# Designing a minibinder against a PrcB family protein

A tyrosine on a strand of the target, a protease complex subunit PrcB family protein from Actinomycetota, marked this site. A helix and two strands of a 66-residue minibinder met around its ring.

Target sequence: MLTLLIAGRLVYTQVWGMGSERPIDWQDVTHRMGTIEFTRRVQGVYHSRASFERLVEATMPGRAPKPPPHDWAHDQIVVIALGPRSSTGYSLRILSVVERRRGIYVDAREKTPSLGESVTARVTYVYRLLSMPGKAKPVYVKLQGR

Starting binder sequence: MHVVIFASPDEEAVEEVAERLFNANPDLDIISHDGDMSLDDIPDGTAFLRWDEALDRWTLTLTRPA

Computed backbone of the complex, before any changes:
């Protein structure tokens, strides 16, 4: 009896841990507006057009690209900006976006120029804008490749 | 002003505290990152989770209210 109860608790813990991950309906919407010149690291969650527009206006005063229509009543925008890079050849890839019990987990990877890759020496801005359902949960970004 | 409110070598332990903090303060944005982000660049009204190289621990840090 006691051994069965302990084994049942262990099975419950394993099933809970394994079954807590769910896919989420996310989209990369970076290309739906003009280039944003993030001069520093930015990582945040934006729940309204006003808060997102404040970010973009503060980033590019008087030159801010206009955000496209977005369903702010149901969706949030997650911004992941790595700041400037000194050349081409950098990019940010989103490997997965999943919902777990404690939060939404974004797995991303920065690609840096390959050894021997031909690049242009100029300032570039590496970022992604991710649209996803608004959840009452934290957003954790795990960045690989740096 | 930024305040480290919890630190642990175990990321899951810090995430548990972050979840409890969010449940108690649902207007607080909680984020994480693995990079060299200046504390001055983090928005007000945020709690953020990061690996702290100096402490060799995961930390959860509160910023000023929004």

That tyrosine was Y140. Binder strand 2 paired with the target's backbone at V139 and V141, while acidic residues of helix 1 faced target R101, R102 and K142. All structures, and the direction of every shift in binding, came from computation and were not checked by experiment. Each step changed the binder and was compared with the running best, initially the starting design.

## Helix 1 and the paired strand

The first step, E to L at position 19 with F to E at position 22, reduced predicted binding. Binder E19 had formed salt bridges with target R101 and R102, and F22 had rested against A136, K137 and P138. The variant could not be placed reliably on the target, so its contacts were unknown, and either change could have been responsible.

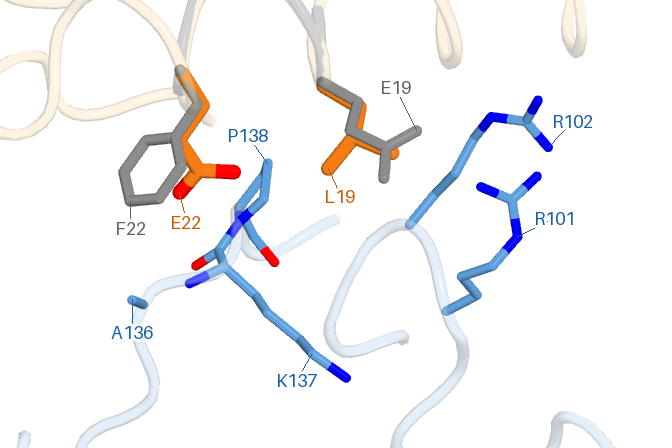
E to L at position 19 and F to E at position 22, overlaid on the earlier pose near target R101, R102 and P138, with old side chains gray, new ones orange and target residues blue. Dashes in these pictures mark polar contacts in a single prediction; a bond that most other predictions lack is treated as absent in the text.

Changing I to L at position 31 and S to H at position 32 was disfavored by the calculation. Binder I31 had only grazed the target, but S32 had hydrogen-bonded to Q43, V139 and V141 and packed against Y140. No dependable pose emerged. Histidine may have been too bulky for the paired strand, though its effect was not isolated.

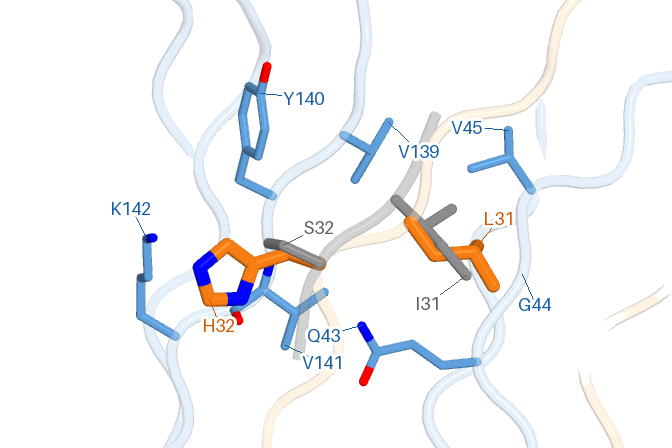
I to L at position 31 and S to H at position 32, overlaid on the earlier pose beside target Q43, V139, Y140 and V141.

Next, E to Y at position 15 with I to M at position 30 was expected to reduce affinity. Binder E15 had hydrogen-bonded to target Y105 and lain against Y105 and Y140, while I30 had covered P138 and paired with V139. The pair removed a carboxylate and a strand-favoring branched side chain, and left the binding mode uncertain.

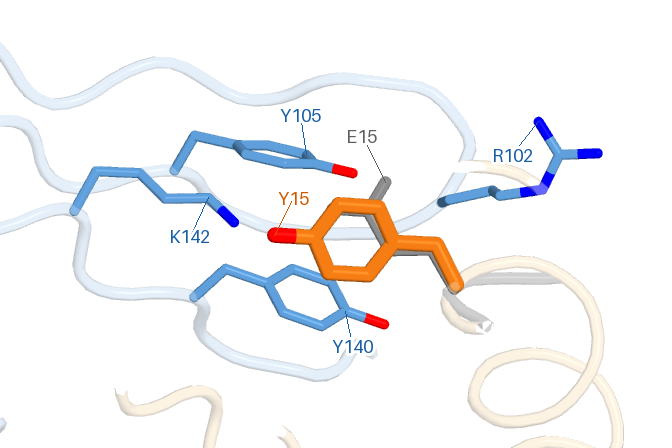
E to Y at position 15, overlaid on the earlier pose near target Y105 and Y140.

## The loops and their neighbors

Predicted binding fell with I to V at position 31 and D to H at position 41. Binder I31 had made only glancing contact, whereas D41 had held a salt bridge with target R40. The model settled on no clear complex. Losing that charge pair was a plausible, unproven cause.

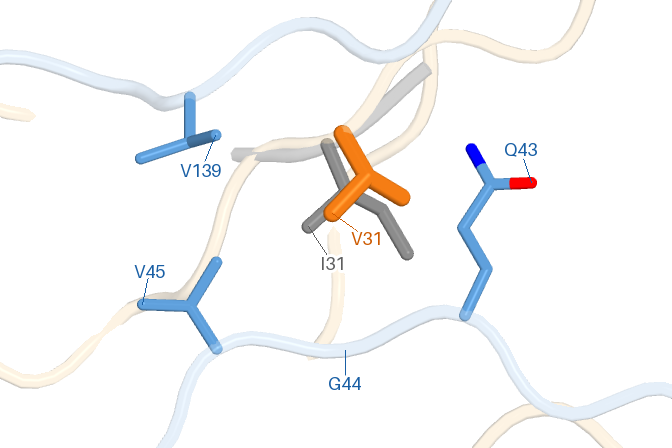
I to V at position 31, beside target Q43, G44, V45 and V139.

The calculation also disfavored E to D at position 16 combined with D to W at position 34. Binder E16 had formed a salt bridge with target R102, and D34 had hydrogen-bonded to the backbone of L143. Aspartate has a shorter reach, and tryptophan offers no comparable acceptor, but without a trustworthy pose neither explanation could be checked.

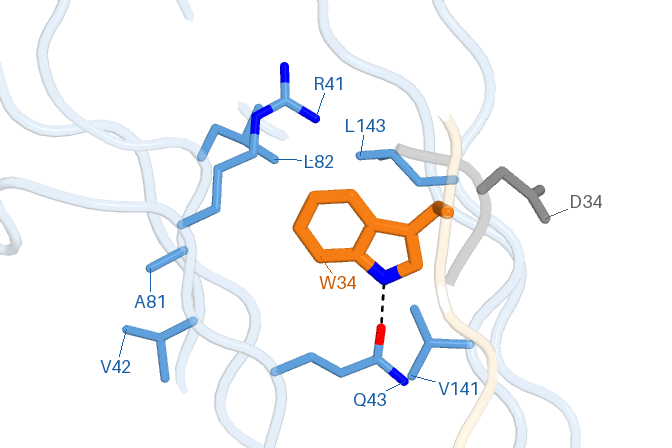
D to W at position 34, near target R41, Q43, V141 and L143.

## Charged positions and strand packing

E to R at position 11, made with I to V at position 30, lowered predicted binding and gave no convincing complex. Binder E11 had paired with target K142, so arginine may have introduced repulsion. Valine also offered one carbon less to cover target P138.

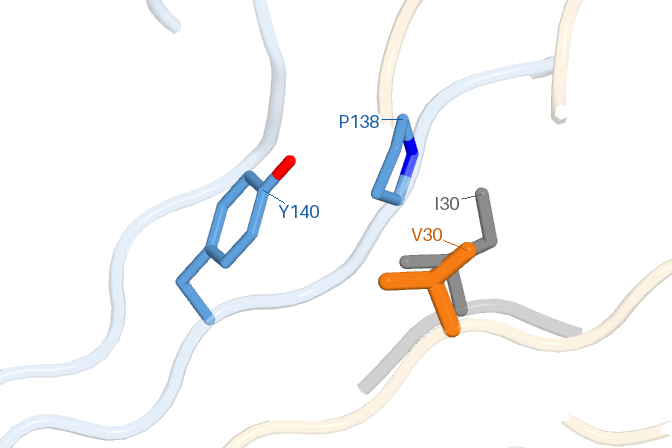
I to V at position 30, overlaid on the earlier pose by target P138 and Y140.

A single change, E to R at position 15, was expected to reduce affinity. The binder's glutamate had hydrogen-bonded to target Y105, with R102 and K142 nearby. The variant's placement was unresolved, but the result suggested that a small acid suited this basic neighborhood better than a larger, nonacidic side chain.

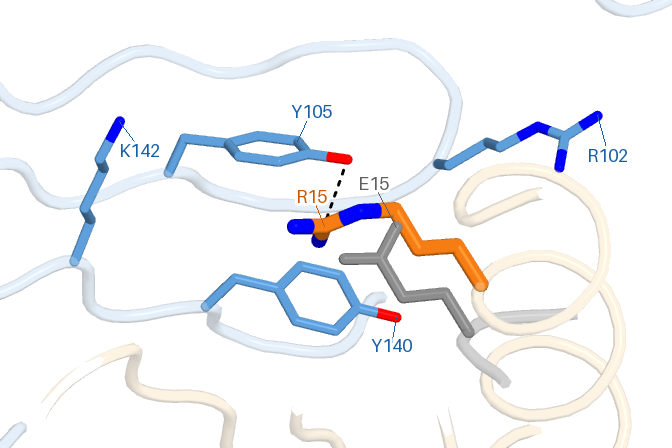
E to R at position 15, among target R102, Y105, Y140 and K142.

D to R at position 29 was likewise disfavored by the calculation, with no reliable pose. Binder D29 had hydrogen-bonded to target H47, and a long, positive side chain probably could not reproduce that bond.

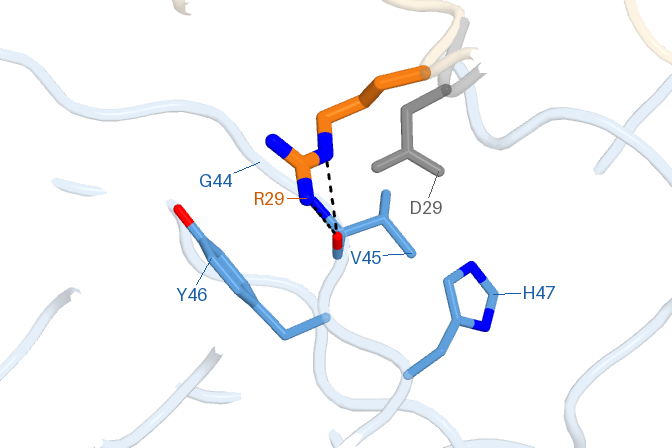
D to R at position 29, near target V45, Y46 and H47.

## The loop after strand 2

Predicted binding was reduced by D to I at position 34. Isoleucine could not replace the side chain's hydrogen bond to the target L143 backbone, and the complex became uncertain. Together with the tryptophan variant, this suggested that the position preferred a polar group.

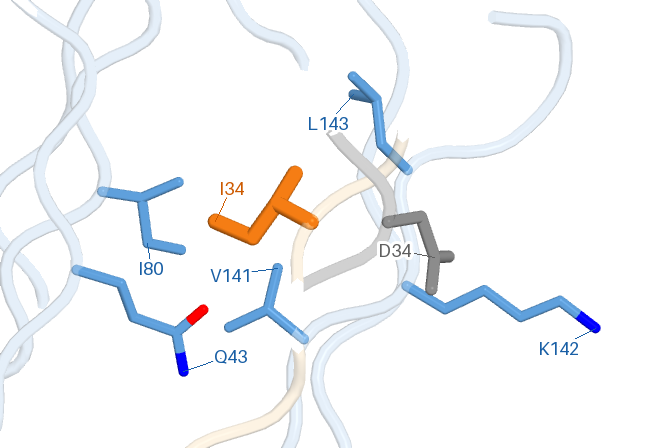
D to I at position 34, beside target Q43, V141 and L143.

The step combining A to V at position 18 with M to H at position 37 was expected to weaken binding. Binder A18 had just brushed target Y140, while M37 had stretched along R41, V42 and Q43. No clear pose resulted. Either crowding by valine or loss of the flexible methionine could have mattered.

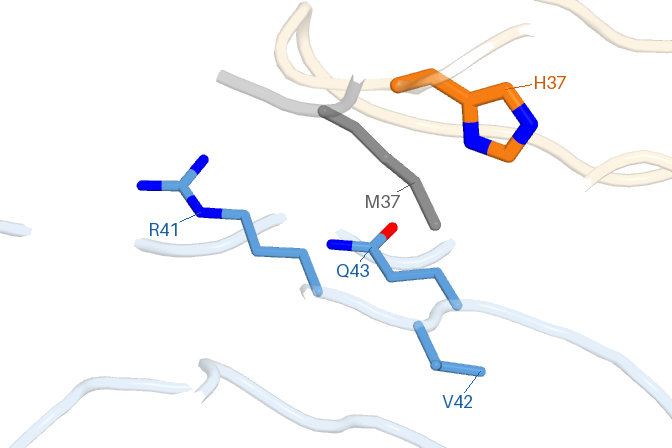
M to H at position 37, by target R41, V42 and Q43.

M to Q at position 37 with A to L at position 47 also reduced predicted binding, leaving no credible complex. Glutamine made the side chain facing target V42 more polar. Binder A47 had no steady target contact, so leucine might instead have disturbed the binder's own packing.

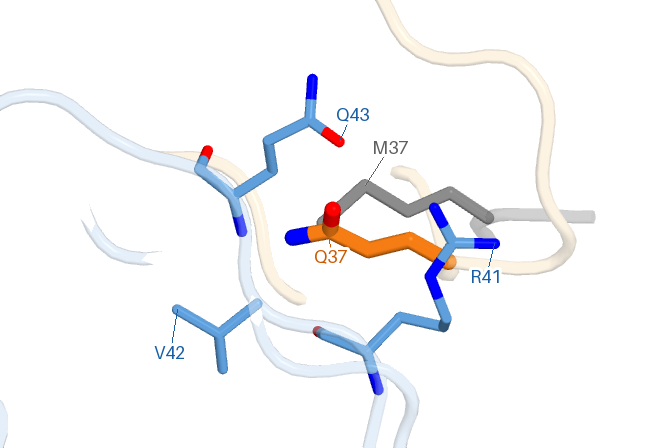
M to Q at position 37, overlaid on the earlier pose near target R41, V42 and Q43.

## Facing the target's arginines

The calculation disfavored E to R at position 19 with D to E at position 41, and found no dependable pose. The first change put a positive charge where the binder had formed salt bridges with target R101 and R102, probably causing repulsion. The second lengthened the acid facing R40. The starting design was still the running best.

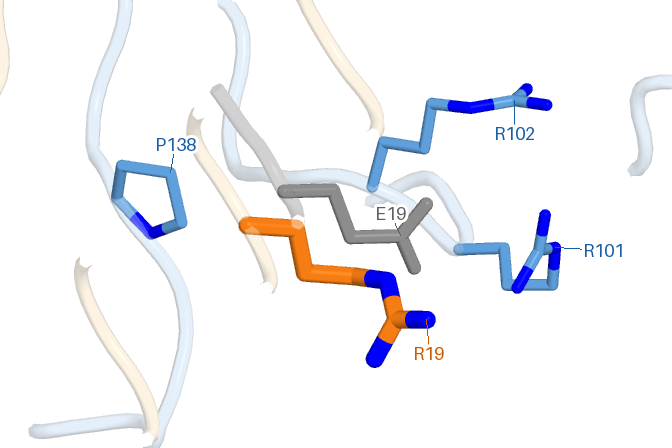
E to R at position 19, near target R101, R102 and P138.

E to F at position 19 with F to H at position 22 greatly improved predicted binding. Binder F19 gave up the salt bridges but packed against target R101 and R102, plausibly because an aromatic face suits arginine's flat, charged group. H22 kept the packing on A136, K137 and P138 and added a hydrogen bond to the A136 backbone.

Elsewhere, binder E16 gained a salt bridge with target R101 while losing its packing on R102. Binder E15 and H33 gained hydrogen bonds involving backbone atoms, with target Y140 and Q43 respectively. The two changes shared the credit and were carried forward as the running best.

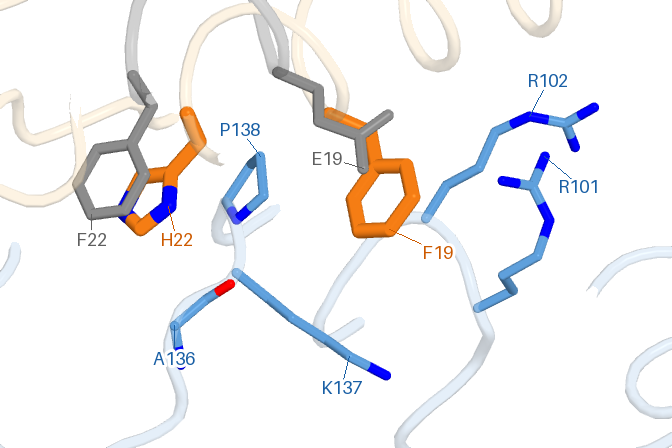
E to F at position 19 and F to H at position 22, against target R101, R102, A136, K137 and P138.

## Strand 3 and the tyrosine

R to K at position 20 with L to F at position 49 was expected to reduce affinity sharply. Neither residue at position 20 touched the target steadily. Binder L49 had packed on target Y140, but F49 did not. Binder A18 and I31 gained packing, yet E15 lost its backbone hydrogen bond to Y140 and E16 lost both salt bridges. The larger ring may have shifted the helix, although it was not tested alone. Both changes were dropped.

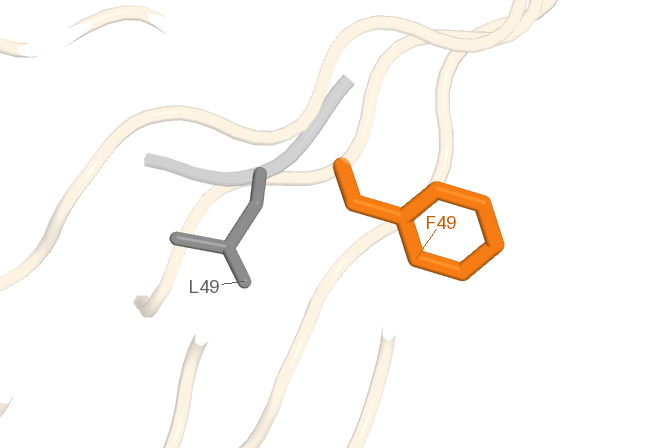
L to F at position 49, with the earlier binder overlaid on the new pose and no target residue near enough to draw.

## Positions 33 to 35 and the helix face

Predicted binding improved with H to Q at position 33 and D to E at position 34. Binder Q33 kept the hydrogen bond to the target Q43 backbone, without histidine's packing. In the running best, D34 had formed a salt bridge with target R41. The longer E34 instead packed on R41 and L143, while binder D36 took up a salt bridge with R41. The loop apparently gained packing while retaining a charge pair, and both changes were kept.

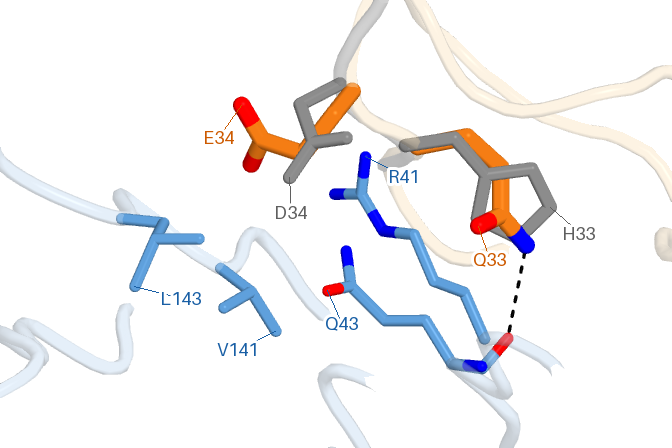
H to Q at position 33 and D to E at position 34, beside target R41, Q43 and L143.

G to A at position 35 was favored by the calculation and joined the running best. Neither residue contacted the target steadily, though binder E15 gained packing on target R102. Alanine may have stiffened the loop, but the contacts did not explain the gain.

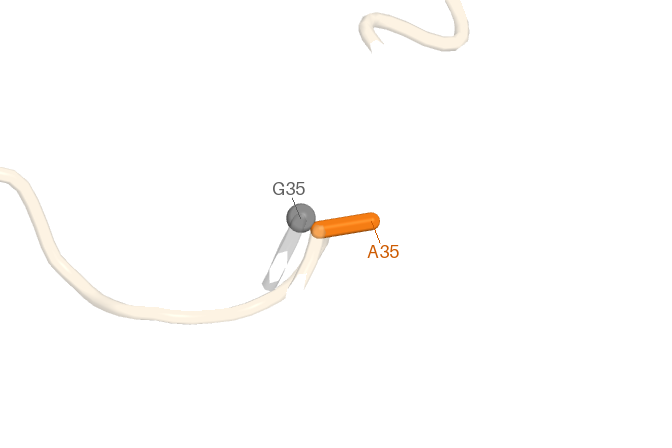
G to A at position 35, with no target residue near enough to draw.

F to V at position 19 caused a large drop in predicted binding and was discarded. Binder F19 had lain against target R101 and R102, and the valine variant could not be positioned reliably. Valine, short and poorly suited to helices, offered neither an aromatic face nor a negative charge. This single change supported a role for the ring itself.

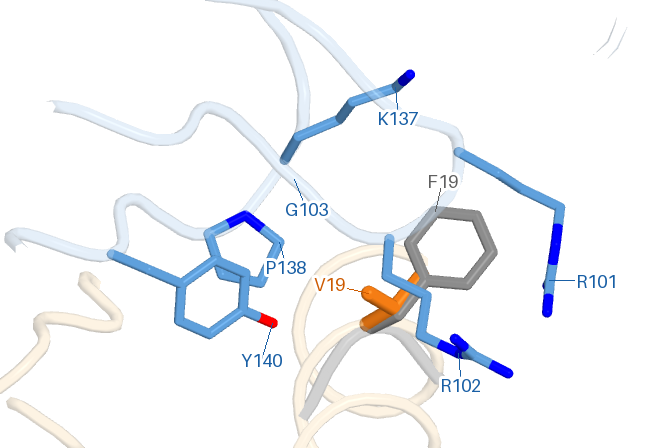
F to V at position 19, overlaid on the earlier pose near target R101 and R102.

## What this target wants

The best design overall carried F19, H22, Q33, E34 and A35. Its predicted binding was far better than the starting design's, and its interface was modelled with confidence.

Final binder sequence: MHVVIFASPDEEAVEEVAFRLHNANPDLDIISQEADMSLDDIPDGTAFLRWDEALDRWTLTLTRPA

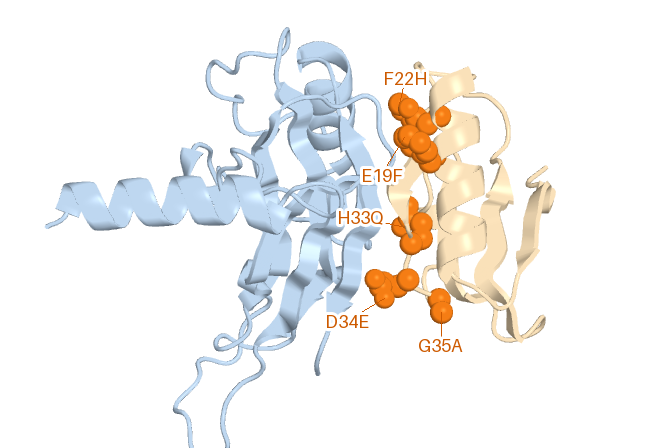
The final complex, with the target pale blue, the binder pale orange and the changed side chains as orange spheres.

The predictions favored a binder that paired strand 2 with the target's backbone through I30 and a small S32, with L49 against target Y140. On the helix, they favored an aromatic ring at position 19 against target R101 and R102, together with histidine at 22 to pack and hydrogen-bond near A136.

Around this center, the favored design kept acids at binder positions 11, 15, 16, 36 and 41, facing the target's lysine and arginines, and at 29, facing H47. Its loop combined polar Q33 and E34 with A35 and a flexible, nonpolar M37.

The calculations argued against arginine at binder positions 15 and 29, isoleucine at 34 and valine at 19. With less certainty, because the changes came in pairs, they also discouraged positive charge at 11 or 19, more polar residues at 37, and extra bulk at 32 or 49.